# Side-chain choices in a minibinder against a Chromatiaceae nuclease

The target is an SNase domain-containing nuclease from Chromatiaceae, and the sequence used may be one domain of the protein: MTTTHRPREGKRPSLATLAVTLLLTWGWATASAGSPDTKTRHCRALKVLDGDSVVLSCSGKRIEVRLHCIDAPEKDQRPWANRSRSHLRRILPDRILMAPIEHDRFGRVVADLYSDTSKRQFINLEQVASGNAAVYRRYCSDPQFQRAERRAREAGRGIWSTPGLHQTPWRFRHNNRRGARSNAQ

The starting design is a minibinder of 93 residues: DPDDVVFDVIEDDADLDDPDGDGFYYVRAIFRSDDGEHTHGAILFYDPDADPSTLYVNLAGDDEDDLRRFFRPLLRAVQRFARRILRRIRRRR

Computed backbone of the complex, before any changes:
């Protein structure tokens, strides 16, 4: 019986490991008073996913961060999505101060991101100021974001240079859920 | 009794585009128990550069005790879902 070379392992793409990182959200039901996990953390940037989402390594754990206050064009909203993502890749430094605000229903950390330098560049705000994201007014009352958006709109920057649903990604998402039924069988 | 509960995915964002060409993928999903009483989020990260290539899973929930009680059946459901995602990643070239 000659050993036949198995060209592929078949259905065991992660035979050796399935690493599970448990991201616990202390819920309001547990009233976990005294939790220090809401403090700003020093993190390293690992990847930019889109114009308002990144992956960080914080204390050796990978987390997905959604930038608070902002909403970037969705992947299908070209060329705006590509431009927004590219701008975030350009401005996101390797070292980050991550100020967590909450977790969403998937377990993403909703946060403010700052450069971990003396400048403390506010990454979320820079995306709005450059016209690469809209302010998510339903969840954001910070006046500096609204001022930055107004200036970007008046200057015709980025997403404000041409009217369209790319300026309101939440509406684009809503329309896709209702009209397209794209995930139906 | 928690071990008897079955979770299934009820929503996912499984866009497997690879805009950077680096083989990194992520998937967000919501799992719900068959009795409808328990719902948990998950984020899966596929890291081809890990040795071995690894699918990382973060689990989330509003109630830490509930997440701990149902960890095993939830992990089984996540593993079933993850196998489907990994098969799609490998076979869609």
């Amino acid at each position: 019986m000659t050993t036949t070379h198995r060209p592929r392992e078949g259905k065991r793409p992660s035979l050796a490991t399935l690493a599970v990182t448990l991201l616990l959200t202390w819920g309001w039901a547990t009233a976990s008073a005294g939790s220090p996990d809401t403090k700003t953390r020093h993190c390293r940037a690992l990847k930019v996913l889109d114009g308002d989402s990144v992956v960080l390594s914080c204390s050796g754990k990978r987390i997905e961060v959604r930038l608070h206050c902002i909403d970037a064009p969705e992947k299908d909203q070209r060329p705006w999505a590509n431009r927004s993502r590219s701008h975030l890749r350009r401005i996101l430094p390797d070292r980050i101060l991550m100020a967590p605000i909450e977790h969403d229903r998937f377990g993403r950390v909703v946060a403010d991101l700052y450069s971990d330098t003396s400048k403390r560049q506010f990454i979320n705000l820079e995306q709005v100021a450059s016209g690469n994201a809209a302010v998510y007014r339903r969840y954001c009352s910070d006046p500096q974001f609204q001022r930055a958006e107004r200036r970007a709109r008046e200057a015709g920057r980025g997403i404000w240079s041409t009217p369209g649903l790319h300026q309101t990604p939440w509406r684009f998402r809503h329309n896709n859920r209702r009209g397209a039924r794209s995930n139906a069988q | 009794d928690p071990d008897d509960v079955v979770f299934d995915v009820i929503e996912d964002d499984a866009d497997l585009d690879d805009p950077d060409g680096d083989g990194f993928y992520y998937v967000r999903a919501i799992f719900r128990s068959d009795d409808g009483e328990h719902t948990h989020g998950a984020i899966l990260f596929y890291d081809p550069d890990a040795d071995p290539s690894t699918l990382y899973v973060n689990l989330a929930g509003d109630d830490e005790d509930d997440l701990r009680r149902f960890f095993r059946p939830l992990l089984r459901a996540v593993q079933r879902f993850a196998r489907r995602i990994l098969r799609r990643i490998r076979r869609r070239r």

The site has two main parts. One is a surface of strands and loops where the target's nonpolar L49, V55 and F106 lie among the charged K47, R62, E64, R105 and R108. The binder covers it with F24, Y26, R28 and I30 from strand 2 and I43 and F45 from strand 3, while acidic binder residues pair with lysines and arginines in and around it. The other part is a hydrophobic stretch near the target's N-terminus, roughly T17 to W26, which meets the binder's strand 4 and helix.

All structures and binding changes described here are computed, not measured: they come from a model that evaluates predicted interfaces. Each round mutates the best design so far, called the template, and is compared with it.

## Round 1: A42Y

A42Y causes a large predicted loss of binding, and the starting design remains the template. Binder A42 sits on strand 3 and only grazes target F106. With tyrosine there, the model cannot place the binder with confidence, so there are no new contacts to read. A plausible inference is that a position occupied by a methyl group lacks room for an aromatic ring.

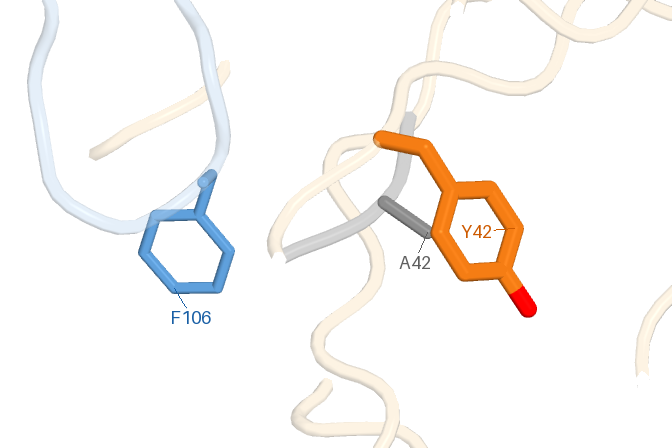
A42Y near target F106, with the variant laid onto the template's pose, the old side chain in gray, the new one in orange and the target in blue. The close-ups each come from a single predicted structure, whose polar contacts are dashed; the text goes by what most predictions agree on, which may be fewer bonds.

## Round 2: D15N

With D15N, the modelled interaction stays about the same, and the template is kept. Binder D15, in a loop, rests against target K75 and forms a salt bridge with it, whereas the neutral asparagine hardly reaches the lysine. The binder also shifts, bringing its F24 against target L49 and its L67 and R68 against target W26. Either the salt bridge contributes little or the new packing makes up for it.

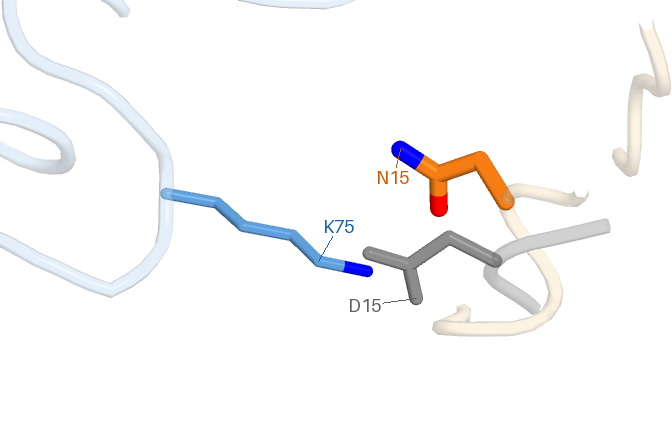
D15N beside target K75.

## Round 3: I43K

The I43K variant is predicted to bind far more weakly and is set aside. Binder I43, on strand 3, lies against target F106, G107 and R108, and the lysine variant has no reliable modelled placement. Isoleucine offers a branched hydrocarbon surface that suits a phenyl ring. Lysine probably fares badly because its charge would be partly shielded from water and close to the positive target R108.

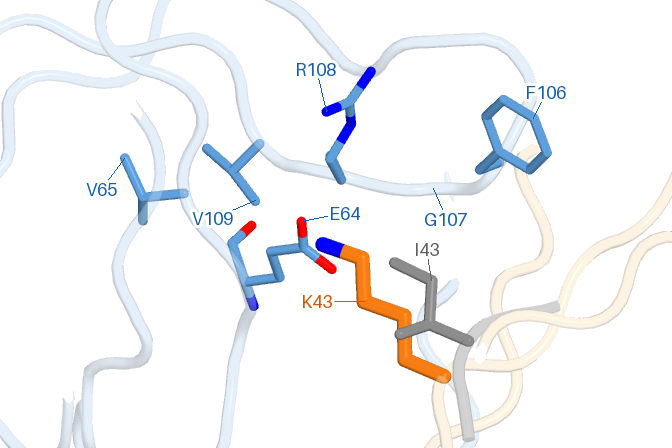
I43K laid onto the template's pose, among target residues including E64, F106, G107 and R108.

## Round 4: R68E

R68E leaves predicted binding essentially unchanged and is not carried forward. On the binder's helix, R68 just brushes target L24, and the glutamate makes no lasting contact. Elsewhere, binder F45 gains packing with target I63, and binder S53 gains a backbone hydrogen bond with target L24. The charge reversal is presumably tolerated because this side chain lies at the margin of the interface.

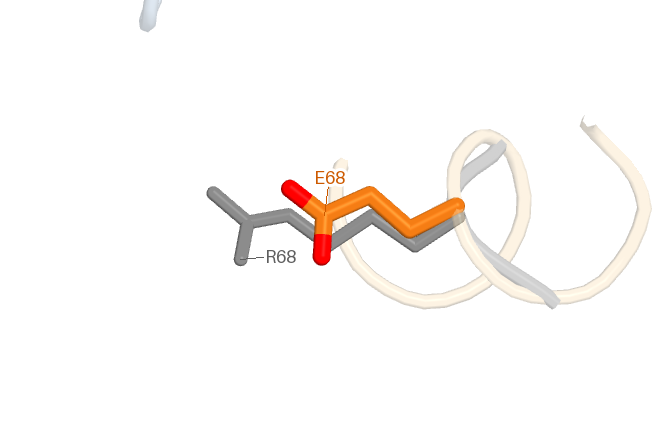
R68E, with the old binder laid onto the new pose and no target residue near enough to draw.

## Round 5: D12A/S53P/Y56T

The modelled interaction gets stronger with D12A/S53P/Y56T, and this variant becomes the template. Binder position 12, on strand 1, has no persistent target contact before or after. In a binder loop, S53 lightly touches target T17, while proline has no regular partner. On strand 4, Y56 lies against target R62 and hydrogen-bonds to it, and threonine gives up both interactions in this model. As the pose shifts, binder R28 gains packing with target E64, and binder P19 leaves target R85.

These contacts do not readily explain the gain. Proline may stiffen the loop, and the β-branched threonine suits a strand, but the mutations arrive together and none can be credited alone.

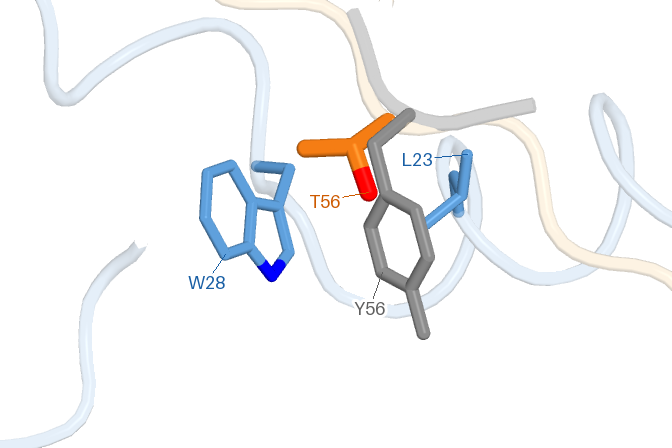
Y56T with target L23 and W28, the old binder laid onto the new pose.

## Round 6: R28Q

A large predicted loss follows R28Q, so the template keeps its arginine. From strand 2, binder R28 forms a salt bridge with target E64 and lies along that residue and target F106 and R108. The glutamine variant yields no trustworthy pose. Removing a positive charge near target R108 might seem helpful, but glutamine is shorter and cannot form the salt bridge. Arginine's reach and charge pairing appear to outweigh any repulsion.

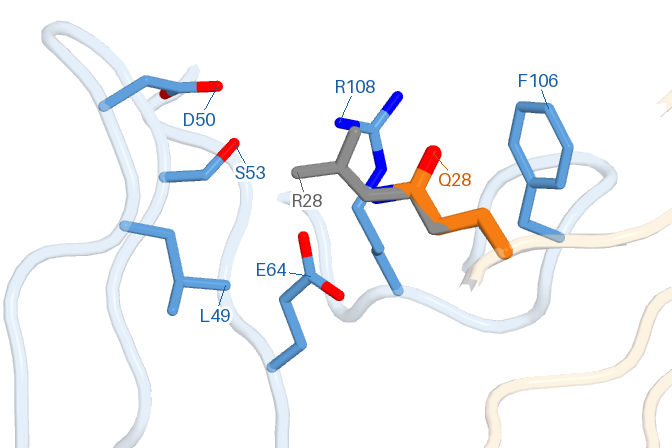
R28Q laid onto the template's pose, among target residues including L49, E64, F106 and R108.

## Round 7: L59E

L59E makes the modelled interaction much weaker and is dropped. In the template, binder L59 on strand 4 only skims target S32 and A33, and with glutamate the binder's placement is uncertain. Such light contacts do not account for so large a loss. In the starting design, however, this leucine lies against target L22, which suggests that a charge is unwelcome beside the hydrophobic stretch. Glutamate might also destabilize the binder's own fold.

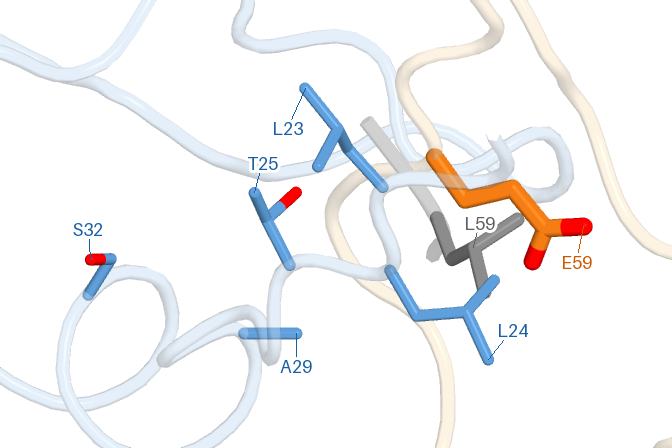
L59E with target L23, L24, T25, A29 and S32.

## Round 8: I43K

Made on the current template, I43K again gives a large predicted loss and is discarded. Binder I43 still sits against target F106, G107 and R108, and lysine again leaves the model without a convincing complex. The same result in two backgrounds points to a local mismatch between lysine and this patch.

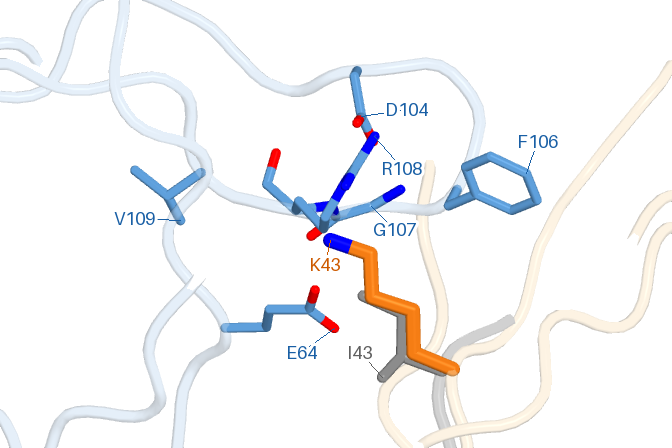
I43K laid onto the current template's pose, among target residues including D104, F106, G107 and R108.

## Round 9: P48L

The P48L variant is predicted to bind more tightly and takes over as the template. Binder P48, in the loop after strand 3, has no consistent contact with the target. Leucine makes glancing contact with target L24, and the pose shifts. A nonpolar side chain suits that neighbour, but so faint a touch is an incomplete explanation. Releasing proline's constraint on the backbone may also let the loop settle differently.

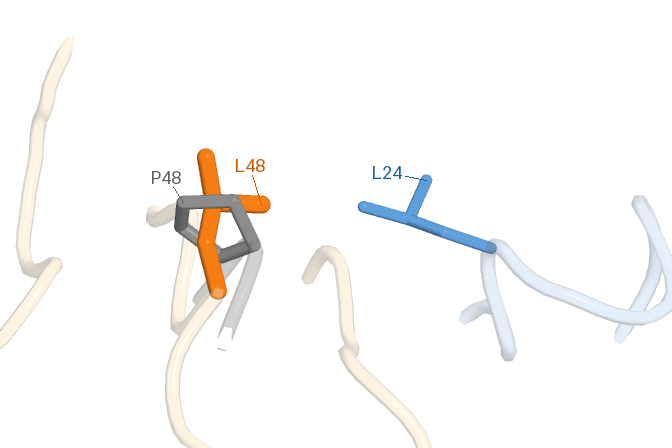
P48L beside target L24.

## Round 10: A29Q

Predicted binding holds about level with A29Q, and the template stays as it is. At this position on the binder's strand 2, alanine and glutamine alike only graze target F106. Side chains alternate between the faces of a strand, so with binder R28 and I30 facing the target, residue 29 probably points away.

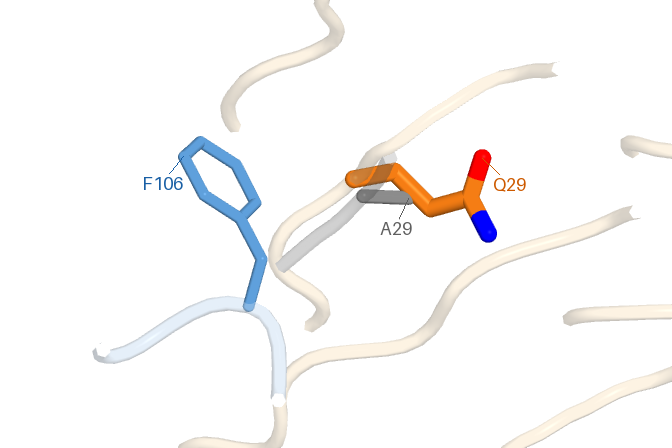
A29Q near target F106.

## Round 11: R28Y/F45N/T56D

R28Y/F45N/T56D brings a large predicted loss, and none of its mutations is kept. Tyrosine at binder position 28 still lies against target F106 and R108 but loses the salt bridge to target E64. On strand 3, binder F45 covers target V55, R62 and E64, whereas the small, polar asparagine scarcely reaches R62. Binder T56 lightly touches target V20, T21 and R62, and aspartate settles against T21 with a hydrogen bond.

Elsewhere, binder Y26 gains contact with target V55. The binder loses the salt bridge from its D17 to target K75, the packing of its F24 against target K47, and the hydrogen bond from its N58 to the backbone of target R62. The changes at positions 28 and 45 are the likeliest causes, the former in keeping with round 6, but their shares cannot be separated.

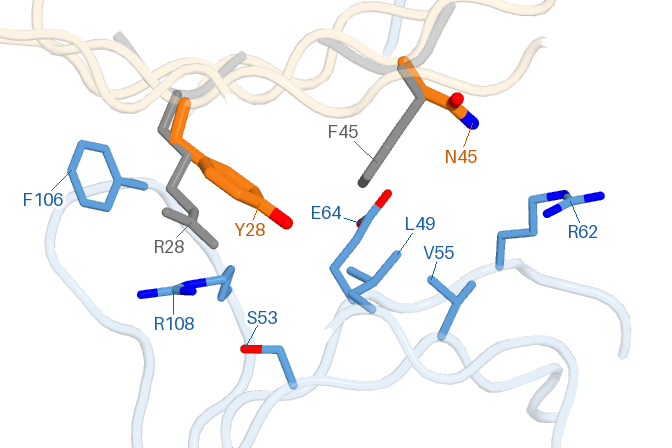
R28Y and F45N among target residues including V55, R62, E64, F106 and R108.

## Round 12: Y26V

Y26V produces a predicted gain and joins the template. On the binder's strand 2, valine rests against target L49 just as tyrosine does. The pose shifts: binder F45 gains packing with target I63, binder V57 forms a backbone hydrogen bond with target T21, and binder F71 meets target L22 as binder L55 leaves it. A compact, strand-favoring side chain seems sufficient for L49 and may let the surrounding surfaces fit better.

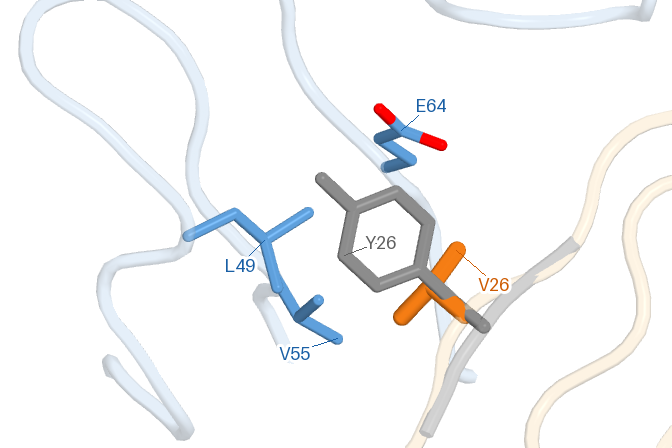
Y26V with target L49, V55 and E64, the old binder laid onto the new pose.

## Round 13: E11D

The E11D variant is predicted to bind about as well as the template and does not replace it. From strand 1 of the binder, either acid forms a salt bridge with target R105, which suggests that side-chain length matters little here. In the shifted pose, binder L55 meets target L24, while binder V57, E64 and F71 lose their respective contacts with target T21, W26 and L22.

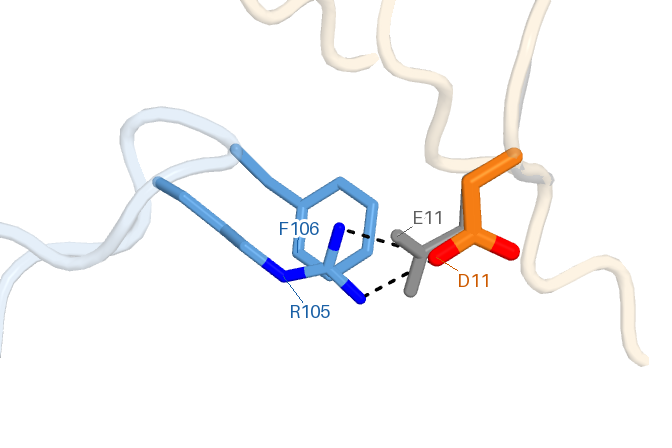
E11D with target R105 and F106, the old binder laid onto the new pose.

## Round 14: I43Y

With I43Y, the modelled interaction gets far weaker, and isoleucine stays. The tyrosine still lies against target F106 and R108, but it trades target G107 for target E64, and the binder moves. Binder E11 loses its salt bridge with target R105, and binder R28 loses packing with target E64 and R108. New contacts from binder D18, D20 and A60 to target K47, R89 and F106, respectively, do not compensate. Taken with I43K, this suggests that the position needs a side chain that is compact as well as nonpolar.

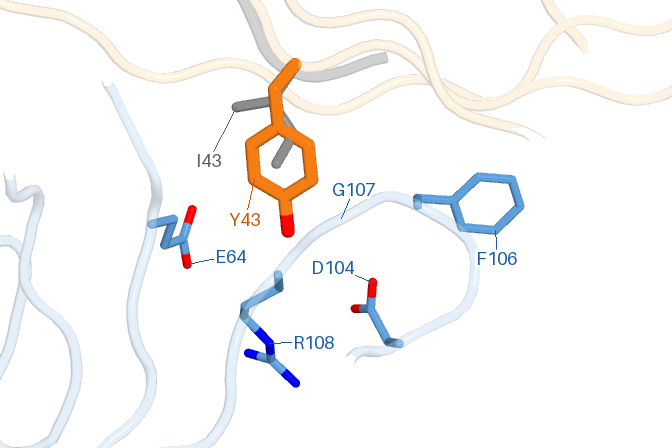
I43Y with target E64, D104, F106, G107 and R108, the old binder laid onto the new pose.

## Round 15: R83T

R83T has no appreciable effect on predicted binding, and the template is retained. Neither residue at this position on the binder's helix keeps in contact with the target. The pose nonetheless shifts: binder L55 gains packing with target L22 and L24 and a backbone hydrogen bond with L22, while binder V57, E64 and F71 lose the same contacts as in round 13. The target's hydrophobic stretch seems to allow several comparable arrangements.

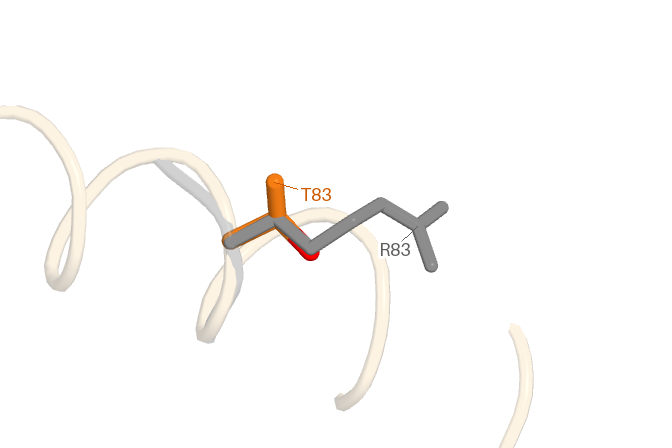
R83T, with the old binder laid onto the new pose and no target residue within drawing range.

## The resulting design

The best design overall comes from round 12, carries D12A/Y26V/P48L/S53P/Y56T, and is predicted to bind far more tightly than the start. Its interface is modelled with confidence, and in it binder T56 hydrogen-bonds to target R62.

Its sequence is: DPDDVVFDVIEADADLDDPDGDGFYVVRAIFRSDDGEHTHGAILFYDLDADPPTLTVNLAGDDEDDLRRFFRPLLRAVQRFARRILRRIRRRR

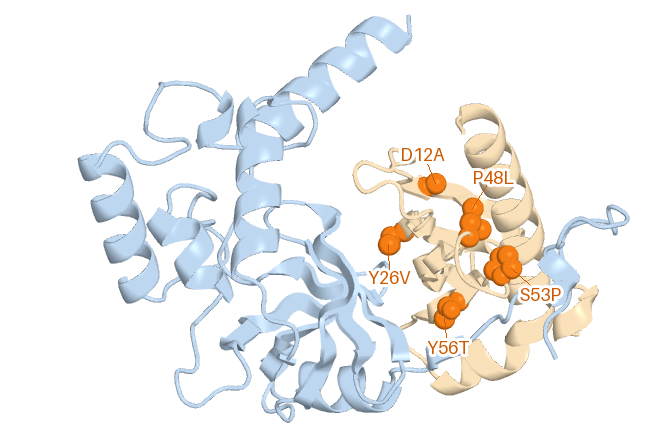
The whole final complex, with the target in pale blue, the binder in pale orange and the side chains that differ from the start as orange spheres.

## What this target wants from a binder

The predictions favor a binder sheet that fits closely over target E64 and F106 to R108. Binder position 43 does best with the compact, nonpolar isoleucine, and position 28 with an arginine that both packs and pairs with target E64. Small residues are favored nearby, with alanine preferred to tyrosine at binder position 42 and valine preferred to tyrosine at 26. Binder F45 supplies a broad nonpolar face for target V55 and R62 to E64, although it is never tested alone.

Around this core, binder E11, D15, D20, D22 and D47 meet the target's basic residues. The two tested are forgiving, as position 11 accepts a shorter acid and position 15 a neutral amide. Along the target's hydrophobic stretch, the models favor backbone pairing with strand 4 and nonpolar binder side chains such as L59, though the exact partners vary. Leucine at binder position 48 is also favored, as is D12A/S53P/Y56T taken as a set.

The predictions argue against lysine or tyrosine at binder position 43, a bulky ring at 42, an acid at 59 and removal of the arginine at 28. The substitutions tried at binder positions 29, 68 and 83, which touch the target lightly or not at all, make little predicted difference.